The target is an N-acetyltransferase domain-containing protein from Alicyclobacillaceae, possibly one domain of a longer chain. Its binding site spans strand residues such as Q73, Y75, M83 and D85, a helical patch around W45, and loops bearing D55, D76, D79 and W149. The binder is a 66-residue minibinder. Every structure, and every gain, loss or tie described here, is a computational estimate rather than a measurement.

Target sequence: MSSISGIQFTEVSLNEKETLAQWLSSDEWDNFSNSSISFEKAVGWIERGGLHGDDKKTFWIEVGSQSKVGLIQLYDLLDSTAMFDIRINTSHRGVGIGRKAVSWLTNFAFENYTEITRLEANTRQDNVAMRKVLLSCGYVKEAHYRAGWKTGESPLDWVDSVAYAILRYDWANCTTTSVFWDDEKSFTSS

Starting binder, the first working design: MERWKVIKPHRGVRVRADGDNIVVYFMDTRDSVTLPKPEVDPLGYYYFRFEHRGERYQLPVRKAFL

Structure prediction before any mutation:
Amino acid sequence: MSSISGIQFTEVSLNEKETLAQWLSSDEWDNFSNSSISFEKAVGWIERGGLHGDDKKTFWIEVGSQSKVGLIQLYDLLDSTAMFDIRINTSHRGVGIGRKAVSWLTNFAFENYTEITRLEANTRQDNVAMRKVLLSCGYVKEAHYRAGWKTGESPLDWVDSVAYAILRYDWANCTTTSVFWDDEKSFTSS
Amino acid sequence: MERWKVIKPHRGVRVRADGDNIVVYFMDTRDSVTLPKPEVDPLGYYYFRFEHRGERYQLPVRKAFL
């Protein structure tokens, strides 16, 4: 259930370079981007085509007319598997914005890029909030990578990562195709 | 053509950090290419575009995978 009205998703314009660079360099992020990028580095990234290309698009998540509360990056849009990442300001998490964003971006990608057959996201195993969002949007967990996500510089600073995806077929038909986890014992039975 | 063949970690290649470089191992041809690490983009990725064996590749790698 969403308690937030007025959520909008708007393509970040190149005219918004300074606004985006300021947003990216602010200290409103969790542990994910704590290596806060400087304003100058953010501008450089934007100038090198970081926002948009034939295969990538960047969108604001906005609440009301002026509150930019998050960012969506879609990439690899000309591949059969497209990918995405979402950031939401800490102060706006837990109120349904993530679910609306994932639902919106999924429709956007499949509707606008006909060669995409699946859309995938990766997250830490312990990121339960994002995992719940993905499940509520019809995504299916399809990989578990043991010690696949680095959290620090120690050799023991790894946690598991998980991959979720939604198939175009399932998106179009409102169905769910489960992963068939094959039985490795069958490899020895012939 | 100016087409980039998209590859991803765990899909035909394996990636690892090696100092200031990343090593991309191609599982089908069993060879590697070594690439200098660029600056991480604001969304936490290294985004590589490179040639190997005459093919042009595009490889996004989340920094946390390394």

## Variant 1: K8E/E39W

The binder's loop residue K8 forms salt bridges with target D76 and D79, hydrogen-bonds to the T81 backbone and lies against T81 and M83. Binder E39 only grazes the target. In the K8E/E39W variant, the predicted hold on the target is far weaker, and no reliable pose emerges. A carboxylate facing aspartates is a plausible cause, though E39W may contribute.

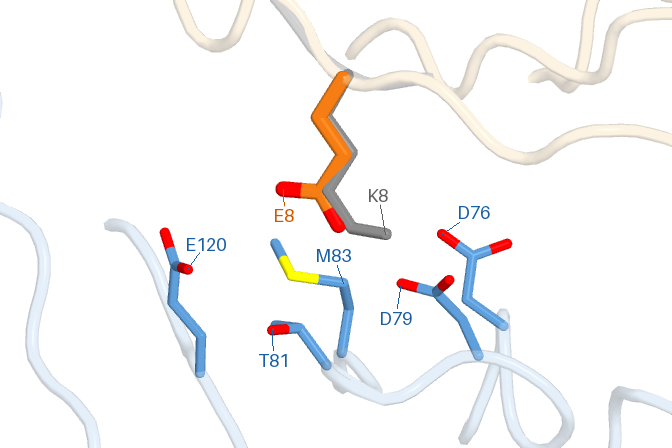
K8E, laid onto the earlier design's pose near target D76, D79, T81 and M83, with the old side chain gray, the new one orange and target residues blue. The close-ups each come from a single predicted structure, whose polar contacts are dashed; some don't hold up in repeat predictions, and the text doesn't count them.

## Variant 2: K8Y/Q58R

K8 changes again, together with the binder's strand residue Q58, which hydrogen-bonds to target D55 and D76. With K8Y/Q58R in place, the binder is predicted to fall far short of the working design. Its placement is uncertain. Tyrosine cannot replace lysine's charge, but the substitutions' effects cannot be separated.

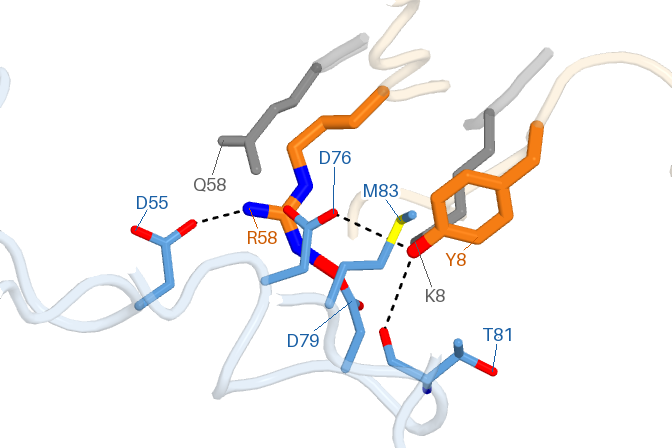
K8Y/Q58R with target D55, D76, D79, T81 and M83.

## Variant 3: I7V/I22V

Consider I7V/I22V, which shortens a loop and a strand isoleucine in the binder, neither in steady contact with the target. The pair greatly helps predicted binding and becomes the working design. The valines make no lasting contact either. Elsewhere, binder Y47 settles against target K56, and a backbone hydrogen bond to target R87 passes from binder P42 to L43. These small shifts do not explain so large a gain.

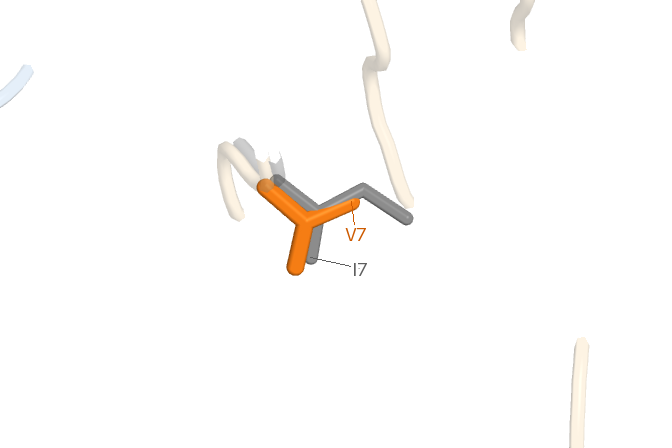
I7V, with no target residue close enough to be drawn.

## Variant 4: R62V

The binder's strand residue R62 pairs with target D85, hydrogen-bonds to the N122 backbone and rests on W149, despite the like charge of nearby R87. If R62V is introduced, binding is expected to weaken sharply. Valine keeps only the W149 contact, suggesting that this position needs arginine's reach and polar tip.

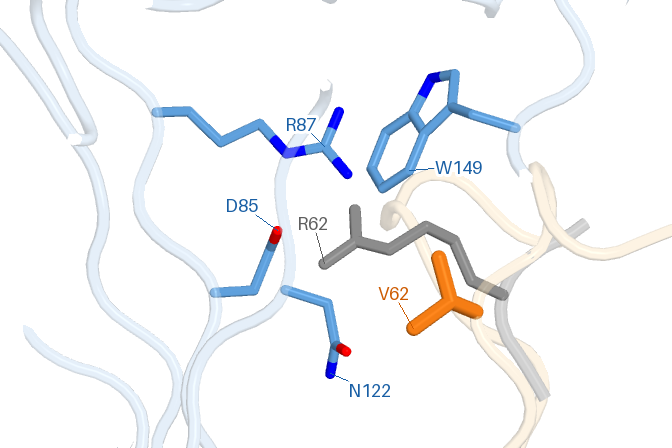
R62V with target D85, R87, N122 and W149.

## Variant 5: L66F

The binder's last residue, L66, just brushes target K150 and W158. With L66F, the binder likely ranks far below the working design. No dependable pose is found, and leucine's faint contacts do not account for the loss.

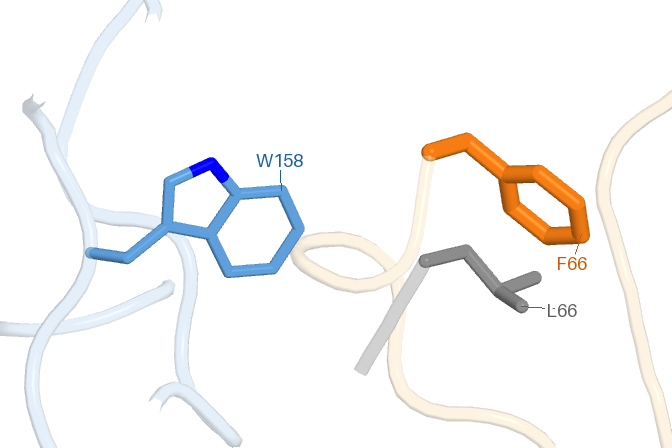
L66F beside target W158.

## Variant 6: Y45R/R49L

On one binder strand, Y45 lies against target Y75 and D85 and hydrogen-bonds to both, while R49 now only skims target D55. If Y45R/R49L is engineered in, the target is predicted to find the binder a tighter partner. Both substitutions are kept. R45 hydrogen-bonds to target Q73, L49 has no steady contact, and binder V6 and Y47 gain contacts with target L78 and D55, respectively. Other hydrogen bonds disappear, leaving the source of the gain unclear.

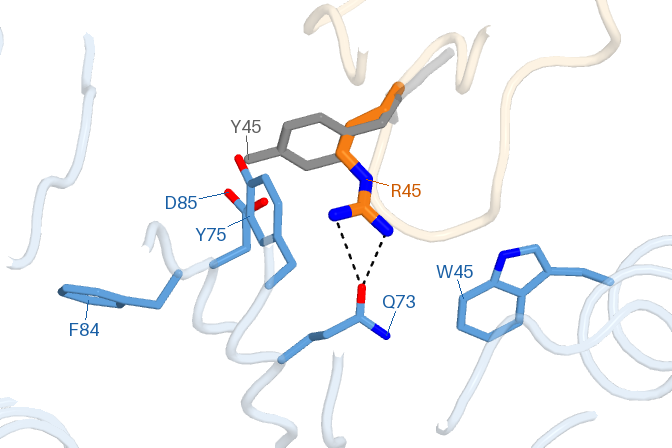
Y45R with target W45, Q73, Y75 and D85.

## Variant 7: P60R

The binder's strand residue P60 sits against target Y75 and D76. In the P60R variant, the modelled hold on the target is stronger, and the substitution is carried forward. Arginine retains the Y75 contact and adds salt bridges to D55 and D76, which probably outweigh its proximity to target K56. Replacing proline also restores a backbone NH, which generally suits a strand.

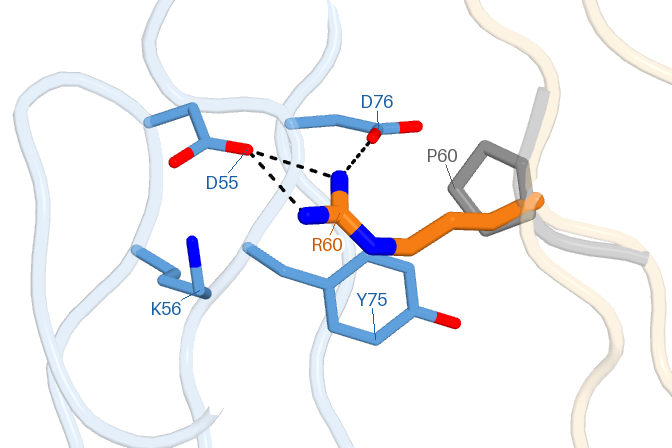
P60R with target D55, K56, Y75 and D76.

## Variant 8: K8Y/R11H/F65V

Besides K8 at the aspartates, this variant alters binder R11, marginally touching target D79 and T81, and F65, nestled against target N122 and W149. With K8Y/R11H/F65V in place, the binder is predicted to underperform the working design by a wide margin. It has no trustworthy pose. Losing either the lysine's charge or the phenylalanine's bulk could be responsible.

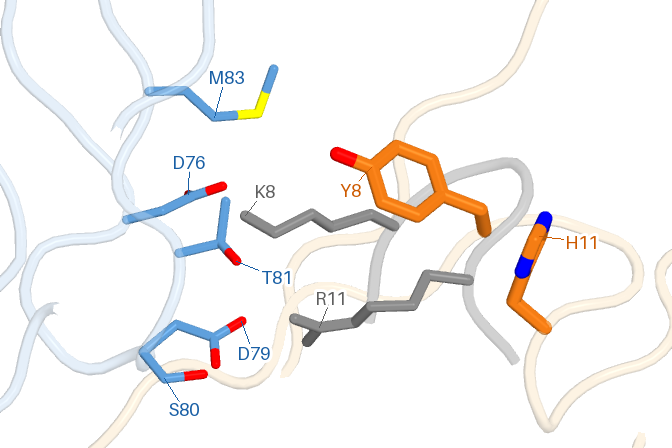
K8Y and R11H with target D76, D79, T81 and M83.

## Variant 9: R11K/P42L

Take R11K/P42L, which changes the peripheral R11 and the binder's loop proline, seated among target L24, I37, A42 and W45. The pair hurts predicted binding. K11 gains a salt bridge to target E120, while L42 trades I37 for K41. Proline may fit this patch or brace the loop better, although neither substitution is tested alone.

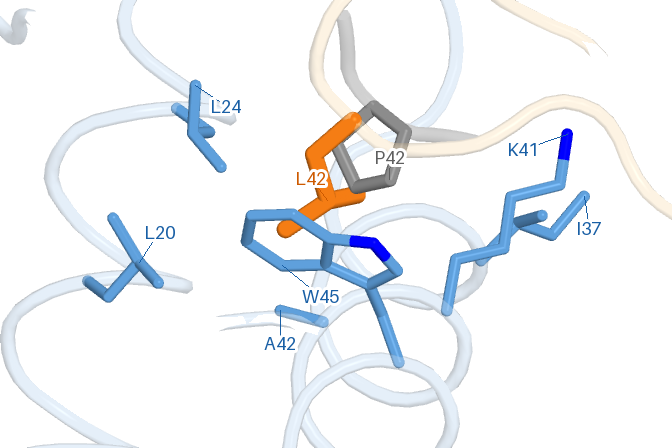
P42L with target L24, I37, K41, A42 and W45.

## Variant 10: L66Q

Binder L66 still lies at the fringe of target K150 and W158. If L66Q is introduced, binding is expected to weaken. Glutamine makes the same faint contacts, and distant binder P42 loses touch with target A42. Leucine thus fares better than both an aromatic and a polar replacement, for reasons the contacts leave open.

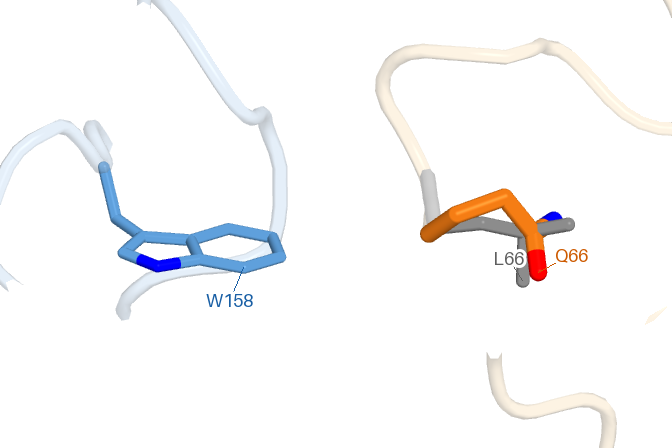
L66Q beside target W158.

## Variant 11: Q58S/K63R

Binder Q58 now only grazes target D55 and L78, and the binder's loop residue K63 hydrogen-bonds to target N34. With Q58S/K63R, the binder likely ranks alongside the working design, which is retained. S58 loses steady contact and R63 scarcely reaches N34, suggesting that these peripheral interactions contribute little.

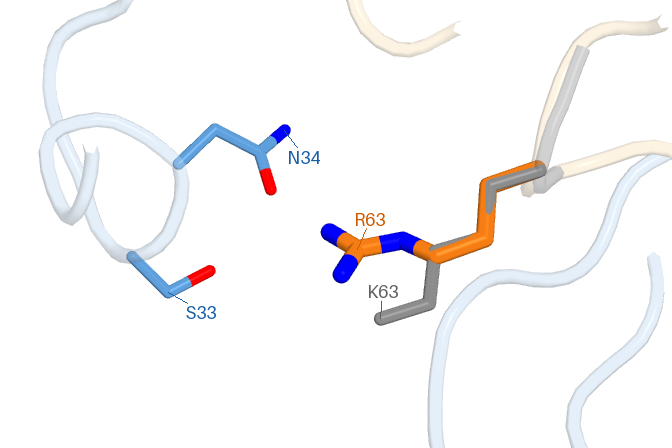
K63R with target S33 and N34.

## Variant 12: R45Y

In the working design, binder R45 hydrogen-bonds to target Q73 and pairs with D85. If R45Y is engineered in, the target is predicted to find an essentially unchanged partner, so arginine stays. Tyrosine recovers its packing and hydrogen bonds with Y75 and D85, while binder R60 loses its salt bridge to target D55. The two arrangements appear to be of similar worth.

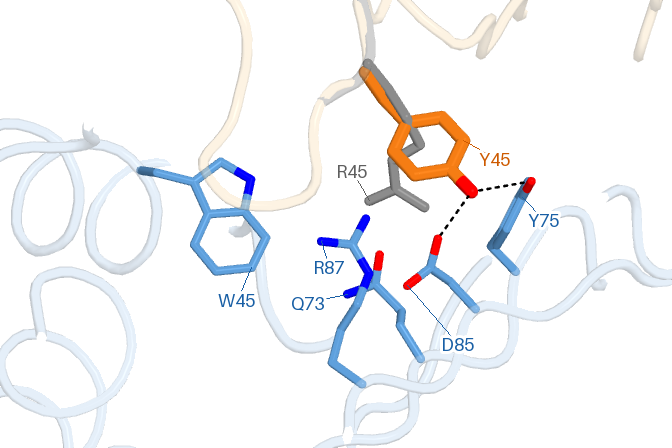
R45Y with target W45, Q73, Y75, D85 and R87.

## Variant 13: R45Y/L49R/R60K

The same reversion now accompanies changes to binder L49, which has no steady contact, and R60, which touches target Y75 and pairs with D55 and D76. In the R45Y/L49R/R60K variant, the computed hold is stronger, and all three substitutions are adopted. Y45 returns to Y75 and D85, and R49 forms a salt bridge with target D54. K60 stays on Y75 but exchanges the aspartates for a hydrogen bond to Q73. Since R45Y alone is neutral, the gain probably involves the other changes or the combination.

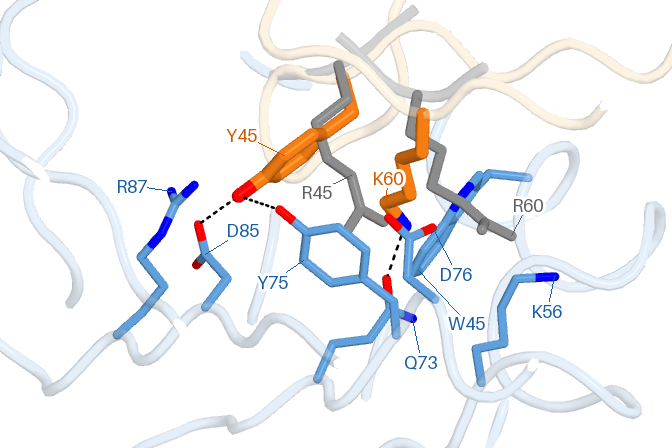
R45Y and R60K with target Q73, Y75, D76 and D85.

## Variant 14: W4Y/K60R

The binder's loop residue W4 lightly touches target L78, while K60 engages Q73 and Y75. With W4Y/K60R in place, the binder is predicted to match the working design, and neither change is kept. Both new residues reproduce the old contacts, suggesting that either long, basic side chain serves at position 60.

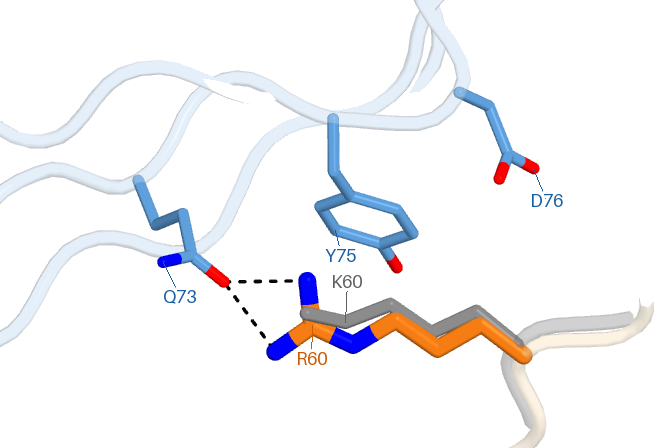
K60R with target Q73, Y75 and D76.

## Variant 15: E2R/R11L/R62W

Consider E2R/R11L/R62W. Binder E2 has no steady contact, R11 now pairs with target D79, and R62 engages D85, N122 and W149. The combination hurts predicted binding. R2 and L11 make no lasting contact, and W62, like valine earlier, keeps only W149. The lost salt bridges are a likely cause, though the blame cannot be apportioned.

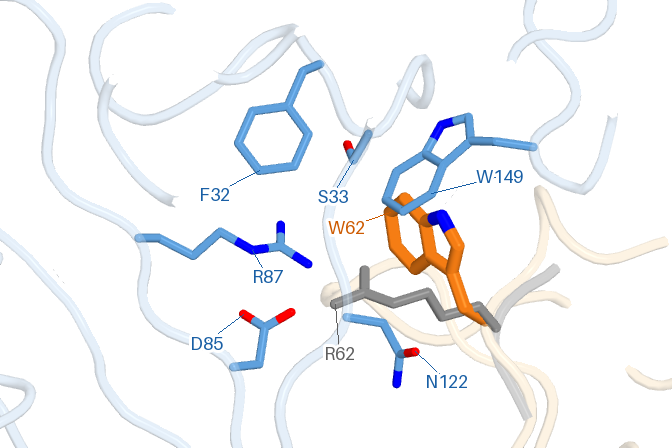
R62W with target D85, R87, N122 and W149.

## Variant 16: K8E/Y45L/K60R

Here binder K8 starts at target D76 and D79, Y45 at Y75 and D85, and K60 at Q73 and Y75. If K8E/Y45L/K60R is introduced, binding is expected to weaken greatly. E8 faces the like charges of target D76, D79 and E120, and L45 touches Y75 without hydrogen bonding. R60 pairs with D55 and D76 and is tolerated in other variants, so repulsion at position 8 and lost polarity at 45 are the likelier causes.

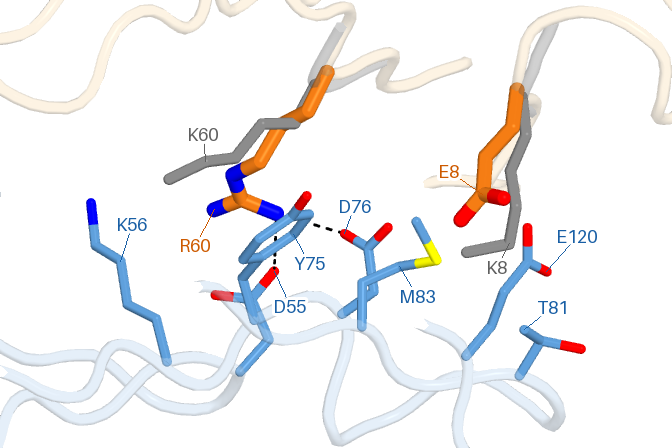
K8E and K60R with target D55, Y75, D76, M83 and E120.

## What the predictions favor

The best design is variant 13, which differs from the start by I7V/I22V/P60K and is predicted to bind far better, with a confidently modelled interface.

Final sequence: MERWKVVKPHRGVRVRADGDNVVVYFMDTRDSVTLPKPEVDPLGYYYFRFEHRGERYQLKVRKAFL

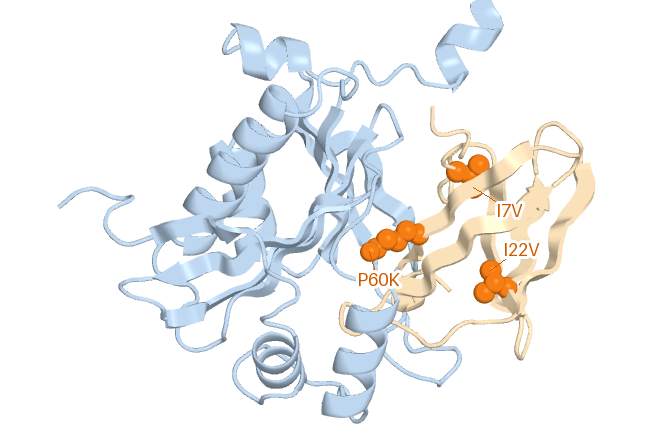
The final complex, with the target pale blue, the binder pale orange and side chains that differ from the start as orange spheres.

Against this acidic, aromatic site, the predictions favor long, basic side chains on the binder: lysine at 8 for target D76 and D79, arginine at 62 for D85 and N122, and lysine or arginine at 60 over Y75. Binder position 45 accepts tyrosine or arginine, both able to bond with D85. The best design also keeps P42 against the target's helical patch and F65 against W149, though neither is tested alone. Valines at 7 and 22, as a pair, and leucine at 66 are favored despite little or no direct contact.

The predictions argue against an acidic or aromatic residue at 8, although those changes always come with others. They also disfavor nonpolar replacements at 62, and phenylalanine or glutamine at 66.